The binder covers a patch of a bacterial GNAT-family acetyltransferase where β-strands lie beside a helix. The patch mixes nonpolar side chains with charged ones, and the starting design, a 92-residue minibinder, lays its first helix across it. Everything said here about structures and binding comes from computational prediction, not from measurement.

Target sequence: MSTLAPVRLRIVPVSFREATAFIAAHHRHYRPPRGMKFAIGIEHAGHLVGVATAGRPVARLLDDDSTVEVTRTCTLGHHGANSKLYGACWRAARAMGYDRMVTYTQHGETGASLRAAGLVAVTDLRPRSGWSTPGRPRQDRGVDRIARVRWEIRAGDAAAAV

Starting design: MKELLKRLFRFIAIFYVIAEDNYKDADEKTKKKYEKAIEEARKLLDEIVEEFSKNGLEDDEEVKKYIEKAKDALREMRKEFGFSRYDDFDDE

Folding the sequences together gives this model.
Amino acid sequence: MSTLAPVRLRIVPVSFREATAFIAAHHRHYRPPRGMKFAIGIEHAGHLVGVATAGRPVARLLDDDSTVEVTRTCTLGHHGANSKLYGACWRAARAMGYDRMVTYTQHGETGASLRAAGLVAVTDLRPRSGWSTPGRPRQDRGVDRIARVRWEIRAGDAAAAV
Amino acid sequence: MKELLKRLFRFIAIFYVIAEDNYKDADEKTKKKYEKAIEEARKLLDEIVEEFSKNGLEDDEEVKKYIEKAKDALREMRKEFGFSRYDDFDDE
């Protein structure tokens, strides 16, 4: 580059196969999503450094034709990568006609990247007890038993915040 | 048939977000790749619209919605990125 400017993070295409492989390689305790509506990558200096996947909301009450959930995000820790991915996911969701995007953080996570992308915390989700166990429970079943915070962004929230 | 239209629409929406992030500072070779990808998407949209006509589905409300959204997205990309080569979606 003639200016020697720092190489910036770039939103890039990623196939479902590429996104799944990236998550599998860098998130060793987490299964890749089985179904997704779209995936978006983020690149630095020619290398994929993060992905996000979005799909149908898990919560039945949110599963309408107007809501999408960011189901996985996985980055290598580059500054701003998470928030840029969430922003790109929201812009894609809006272009697809969705009016709401949701995602979740576990307890103890600050949600800074979500807030930076314009999402707001809307619900504390309590862990569930007495949950019927399938025949093959994982060692880390605690994901369903950990308090979570639901975050969302809606069409028109930016106008309301002005 | 409707599912293929939805997949194409999602591709167009994703590509728009990617192009929004990258087009301004892309070199001319990369800009031409974006133009070609959008041209291919437009051609595929035209084929899908023709298939819906042949099957009498052009008045289906869901079909009309997705076709209009796809056309709108392609139109916005042409305006933002200056693609003047293709006339089927030219509103100027």
């Amino acid at each position: 580059m003639s200016t020697l400017a720092p190489v910036r993070l770039r939103i890039v295409p990623v196939s479902f196969r590429e996104a799944t492989a990236f998550i599998a390689a860098h998130h060793r305790h987490y299964r890749p999503p089985r179904g997704m509506k779209f995936a978006i990558g983020i690149e630095h200096a020619g290398h994929l450094v993060g992905v996000a996947t979005a799909g149908r909301p898990v919560a039945r009450l949110l599963d309408d034709d107007s809501t999408v959930e960011v189901t996985r995000t996985c980055t290598l820790g580059h500054h701003g990568a998470n928030s840029k991915l969430y922003g790109a996911c929201w812009r894609a969701a809006r272009a697809m006609g969705y009016d709401r995007m949701v995602t979740y953080t576990q307890h103890g996570e600050t949600g800074a990247s979500l807030r930076a992308a314009g999402l707001v915390a809307v619900t504390d989700l309590r862990p569930r007890s007495g949950w019927s166990t399938p025949g093959r429970p994982r060692q880390d079943r605690g994901v369903d038993r950990i308090a979570r915070v639901r975050w969302e962004i809606r069409a028109g929230d930016a106008a309301a915040a002005v | 048939m409707k599912e293929l239209l939805k997949r194409l629409f999602r591709f167009i929406a994703i590509f728009y977000v990617i192009a929004e992030d990258n087009y301004k500072d892309a070199d001319e070779k990369t800009k031409k790749k974006y133009e070609k990808a959008i041209e291919e998407a437009r051609k595929l949209l035209d084929e899908i619209v023709e298939e819906f006509s042949k099957n009498g589905l052009e008045d289906d409300e869901e079909v009309k919605k997705y076709i209009e959204k796809a056309k709108d997205a392609l139109r916005e990309m042409r305006k933002e990125f200056g693609f003047s080569r293709y006339d089927d979606f030219d509103d100027e």

On the target, the strands contribute Arg10 to Val12 and Lys37 to Ile40, and the helix runs through Lys84, Ala88, Arg91, Ala92, Ala95 and Met96. Arg8 and Pro13 lie in adjoining loops. Each variant is compared with the current lead, which at first is the starting design.

## Position 20

Changing glutamate 20 to tryptophan, in the binder's first helix, is predicted to weaken binding. Glu20 forms a salt bridge with the target's Arg91, whereas tryptophan only lies against that arginine. The binder's Tyr16 also reaches Arg91, but its Asp25 loses a salt bridge to the target's Arg10. The new packing apparently does not repay the lost charge pairing, and the edit is dropped.

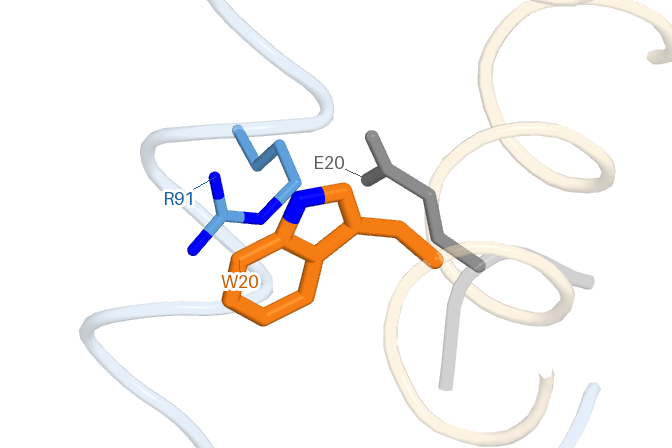
Glutamate 20 to tryptophan beside Arg91, with the old side chain in gray, the new one in orange and the target in blue. Only one of the repeated predictions is pictured each time, with dashes for its possible hydrogen bonds; a bond that most other predictions lack is treated as absent in the text.

## Position 9

With phenylalanine 9 to aspartate, predicted binding is far weaker. Phe9, in the first helix, rests on the target's Met96, and without it the binder finds no reliable placement. A short, charged side chain is probably a poor partner for the nonpolar methionine. Phe9 stays.

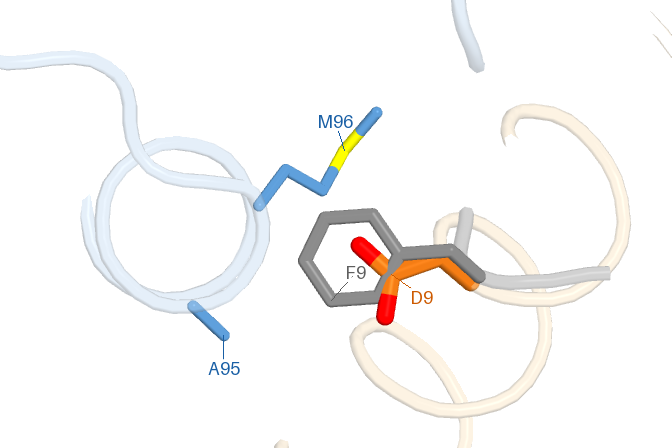
Phenylalanine 9 to aspartate, with the target's Ala95 and Met96.

## Position 62

The variant carrying glutamate 62 to lysine is predicted to bind more tightly. This position is in the binder's third helix, and neither side chain makes lasting contact with the target, yet the binder shifts. Its Phe15 and Phe83 now meet the target's Pro13, and its Ile18 meets Ile11. Meanwhile its Glu20 lets go of Arg91 and its Asp21 of Arg8.

The added nonpolar contact may account for the gain, although the contacts do not show how a distant charge reversal causes the shift. This variant becomes the current lead.

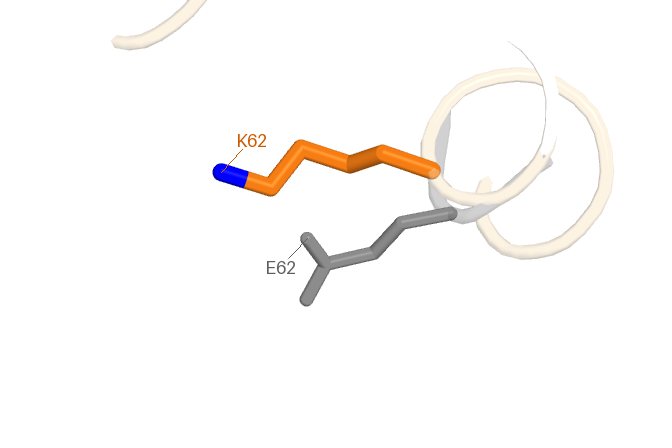
Glutamate 62 to lysine, with the old binder laid onto the new pose and no target residue near enough to draw.

## Positions 10 and 86

Arginine 10 to phenylalanine, together with tyrosine 86 to isoleucine, gives a predicted loss. In the current lead, the binder's Arg10, on the first helix, lies against the target's Met96 and the similarly charged Lys37, and hydrogen-bonds to the backbone of Val162. Phenylalanine keeps only Met96.

The binder's loop residue Tyr86 covers the target's Pro13 and Val14 and hydrogen-bonds to the Pro13 backbone, while isoleucine merely grazes the proline. Either edit could be responsible, and neither is kept.

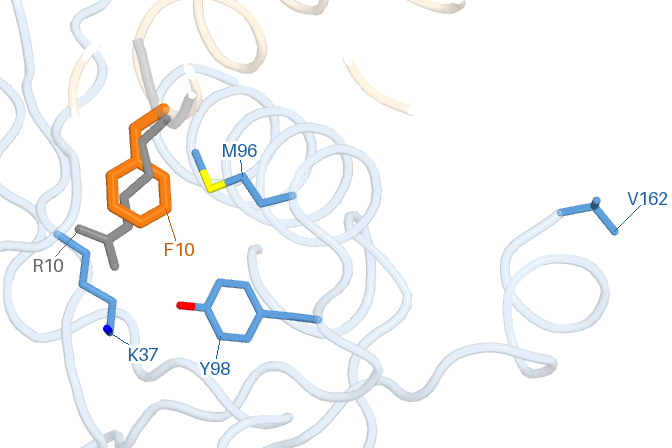
Arginine 10 to phenylalanine, with the target's Lys37, Met96, Tyr98 and Val162.

## Position 14

Isoleucine 14 to phenylalanine is predicted to destabilize the complex. From the first helix, Ile14 sits against the target's Phe38, Ile40 and Met96. The ring keeps these partners and adds Pro13, and the binder's Asn22 gains a hydrogen bond to the target's Ile11 backbone, but the binder's Arg10 leaves Lys37. The ring may be too bulky for this hollow, even though it touches more of it. The current lead is unchanged.

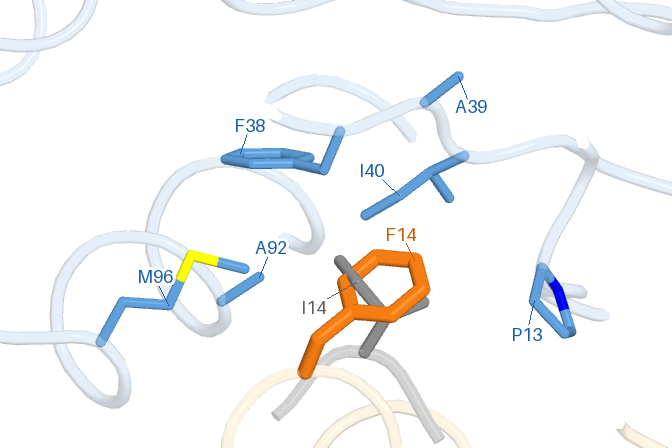
Isoleucine 14 to phenylalanine among the target's Pro13, Phe38, Ile40 and Met96.

## Positions 6 and 17

Combining lysine 6 to glutamate with valine 17 to threonine, both in the first helix, brings a large predicted loss. Lys6 touches the target's Val162, and glutamate has no regular partner. Threonine keeps valine's contacts with the target's Arg91 and Ala92, adds Ala88, and hydrogen-bonds to the Ala92 backbone.

The binder also moves, losing the contact between its Phe15 and the target's Pro13 and the salt bridge between its Arg85 and the target's Glu18. A polar group may be poorly suited to the alanine-lined surface, but its effect cannot be separated from the charge reversal. Both edits are discarded.

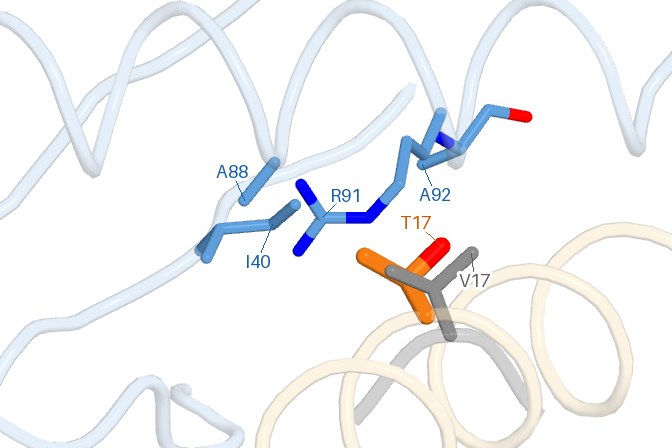
Valine 17 to threonine, facing the target's Ile40, Ala88, Arg91 and Ala92.

## Position 10

Changing the binder's arginine 10 to tryptophan makes predicted binding much weaker. Tryptophan still lies against the target's Lys37 and Met96, but the hydrogen bond to Val162 disappears. The binder's Ile14 also loses the target's Ile40, while its Asp21 gains a hydrogen bond to the Ile11 backbone.

Removing a positive charge beside Lys37 might be expected to help. The result suggests that arginine's flexible reach and polar tip outweigh any repulsion, and Arg10 is retained.

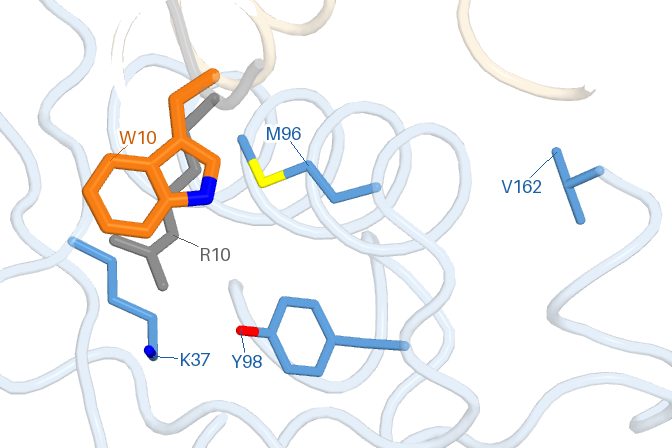
Arginine 10 to tryptophan, with the target's Lys37, Met96, Tyr98 and Val162.

## Position 9 again

Phenylalanine 9 to glutamine is predicted to destabilize the complex greatly. In the current lead, Phe9 touches the target's Met96 and Val162, and glutamine keeps only Met96. The binder shifts, recovering the salt bridge from its Glu20 to Arg91 but lifting its Phe15 off Pro13. Taken with the aspartate variant, this suggests that the position needs a broad nonpolar surface, and that avoiding a charge is not enough. The edit is not carried forward.

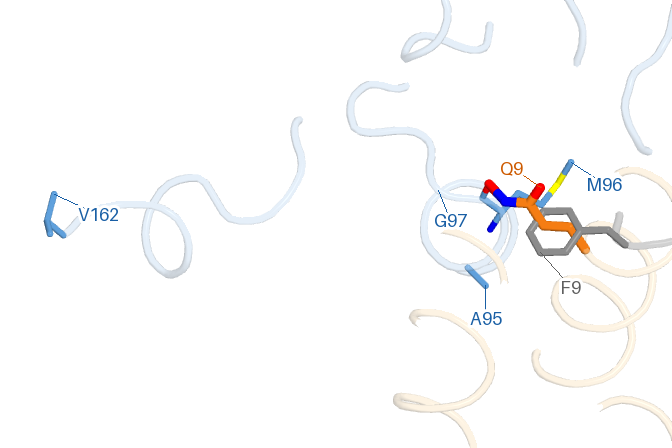
Phenylalanine 9 to glutamine, with the target's Ala95, Met96, Gly97 and Val162.

## Positions 14 and 83

A variant with isoleucine 14 to proline and phenylalanine 83 to lysine is predicted to bind far more weakly. Ile14 had covered the target's Phe38, Ile40 and Met96, and the loop residue Phe83 had rested on Pro13. The variant has no dependable bound arrangement. Proline could distort the main binding helix, and lysine puts a charge where an aromatic ring met the target. Their shares are unknown, and both are set aside.

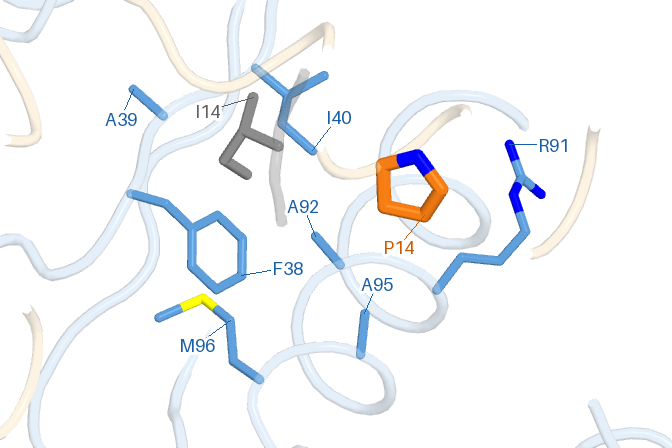
Isoleucine 14 to proline, with target residues including Phe38, Ile40, Ala92 and Met96.

## Positions 10 and 45

Predicted binding is weaker with arginine 10 to alanine and leucine 45 to tyrosine. Alanine keeps the target's Met96 but gives up Lys37 and Val162. Position 45, in the second helix, only brushes the target's Ala95 with either side chain.

As the binder shifts, its Phe9 and Ile14 leave Met96 and its Phe15 leaves Pro13. Arg10 may help to seat the helix, although this pair of edits cannot establish that. The current lead stands.

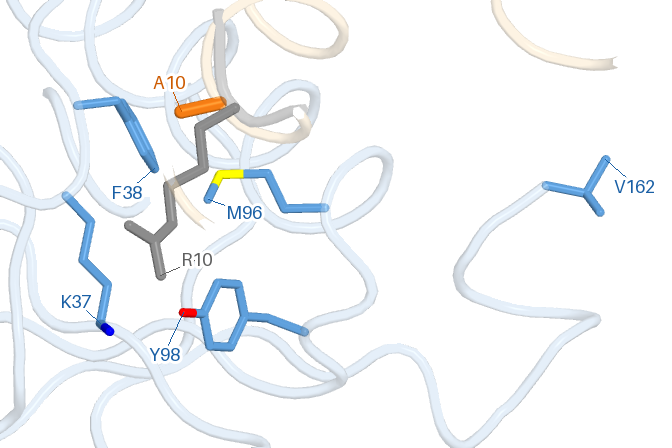
Arginine 10 to alanine, with the target's Lys37, Phe38, Met96, Tyr98 and Val162.

## Positions 17 and 22

Valine 17 to isoleucine, paired with asparagine 22 to serine, results in a predicted loss. Isoleucine keeps the target's Arg91 and Ala92, and adds Ala88 and a backbone hydrogen bond with Arg91. Farther along the first helix, Asn22 hydrogen-bonds to the target's Arg10, while the shorter serine makes no persistent contact. The lost bond or crowding at position 17 could each explain the result. Neither edit is adopted.

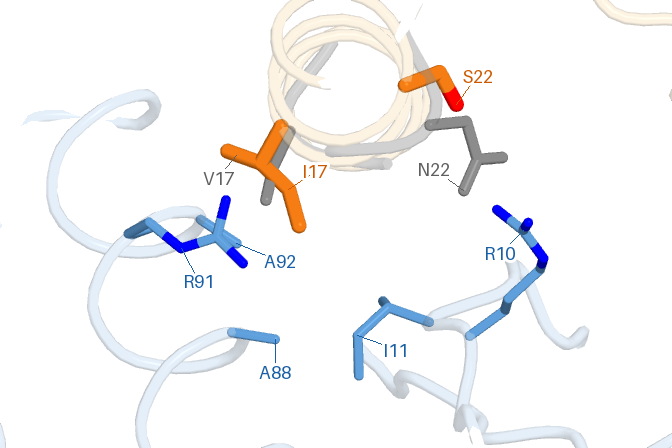
Valine 17 to isoleucine and asparagine 22 to serine, with the target's Arg10, Ile11, Ala88, Arg91 and Ala92.

## Position 22

Asparagine 22 to arginine is predicted to stabilize the complex. In place of asparagine's hydrogen bond to the target's Arg10, the new side chain lies along that residue and hydrogen-bonds to the backbone of Ile11. Arginines can stack despite their shared charge, and here packing and the bond to the strand seem to outweigh the repulsion. This variant is now the current lead.

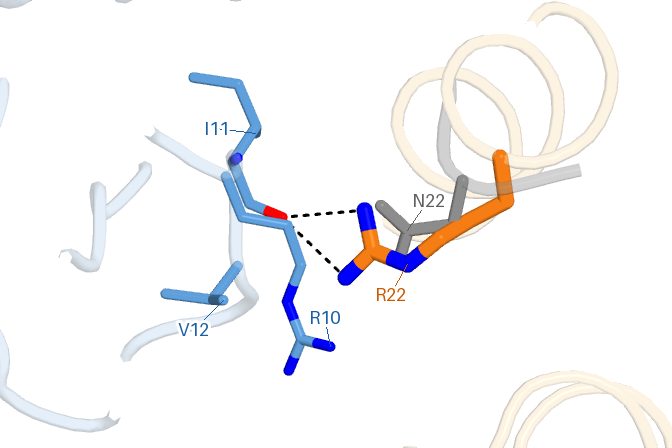
Asparagine 22 to arginine beside the target's Arg10, Ile11 and Val12.

## Positions 14 and 73

Isoleucine 14 to valine and alanine 73 to valine together yield a predicted gain. Val14 keeps the target's Phe38 and Ile40 but no longer reaches Met96. Position 73, in the third helix, has no sustained target contact before or after.

A smaller side chain at position 14 might let the helix settle, in keeping with the phenylalanine result, or Val73 might support the binder's own fold. The contacts do not decide the matter, and both edits enter the current lead.

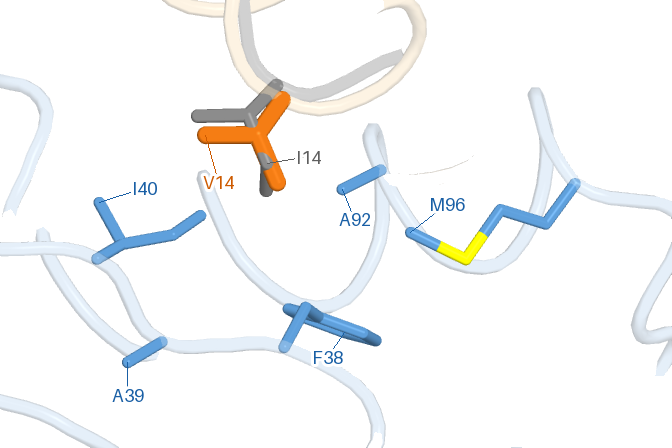
Isoleucine 14 to valine, with the target's Phe38, Ala39, Ile40, Ala92 and Met96.

## Position 69

Lysine 69 to arginine leaves predicted binding about the same. Neither side chain engages the target from this third-helix position, and the charge is preserved, so little change is unsurprising. Lys69 remains.

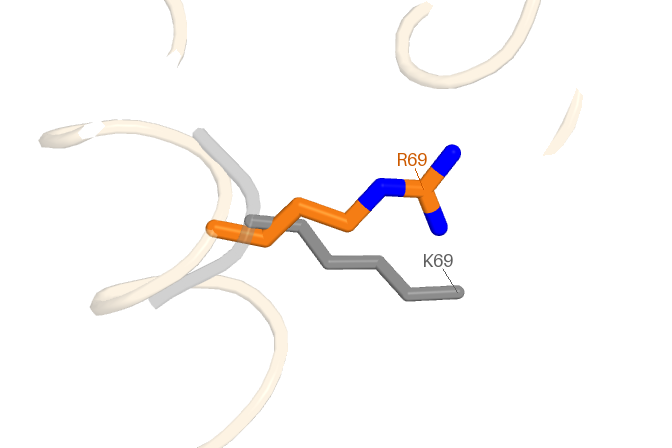
Lysine 69 to arginine, with no target residue near enough to draw.

## Position 22 again

With arginine 22 to phenylalanine, the binder is predicted to bind more weakly. In the current lead, Arg22 is simply close to the target's Arg10, and its earlier hydrogen bond is no longer seen. Phenylalanine removes the like charge and rests against the arginine, so the contacts do not explain the loss. A long polar side chain may suit this edge better. Arg22 is kept.

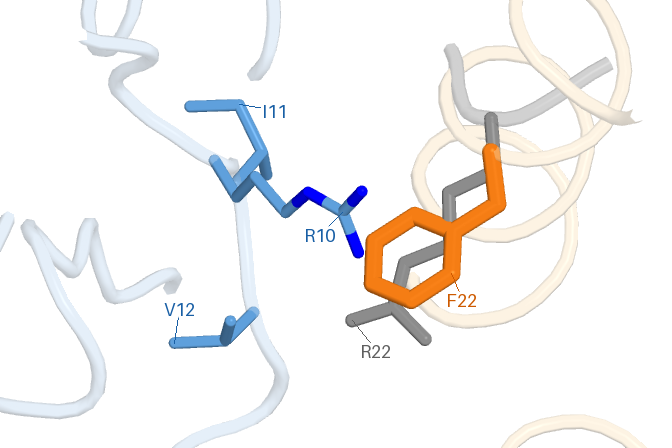
Arginine 22 to phenylalanine beside the target's Arg10, Ile11 and Val12.

## The final design and what the target favors

The best design carries glutamate 62 to lysine, asparagine 22 to arginine, isoleucine 14 to valine and alanine 73 to valine. It is predicted to bind far more tightly than the starting design, with a confidently modelled interface.

Final design: MKELLKRLFRFIAVFYVIAEDRYKDADEKTKKKYEKAIEEARKLLDEIVEEFSKNGLEDDEKVKKYIEKAKDVLREMRKEFGFSRYDDFDDE

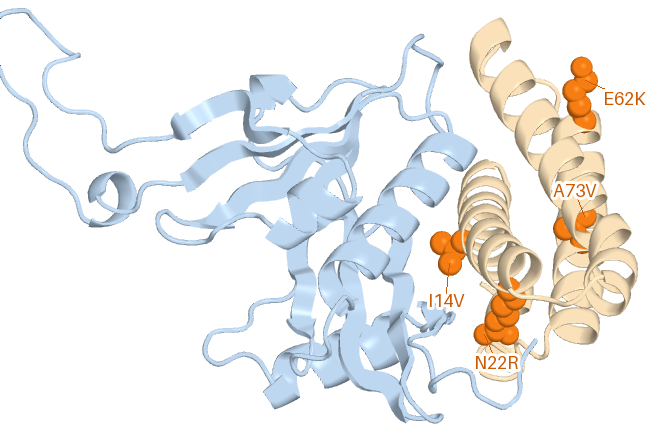
The final complex, with the target in pale blue, the binder in pale orange and the side chains that differ from the start as orange spheres.

The predictions favor an unbroken helix with a nonpolar face. On the binder, that means a large nonpolar residue such as Phe9 against the target's Met96, and a compact branched one at position 14 against Phe38 and Ile40. The binder's Val17 lies over the target's Ala88, Arg91 and Ala92, and its Ile18 over Ile11 to Pro13. Its aromatic Phe15, Phe83 and Tyr86 gather on the target's Pro13, although none is tested alone.

At the edges, the binder's Asp21, Asp25 and Arg85 pair with the target's Lys84, Arg8 and Glu18, respectively. Arginine fares best among the residues tried at binder positions 10 and 22, despite positive neighbours on the target. Positions away from the interface can matter too, as Lys62 shows.

The predictions argue against polar residues at binder position 9, aromatic rings at positions 10, 14, 20 and 22, and probably proline within the binding helix. They also caution against removing an arginine merely because a like charge lies nearby.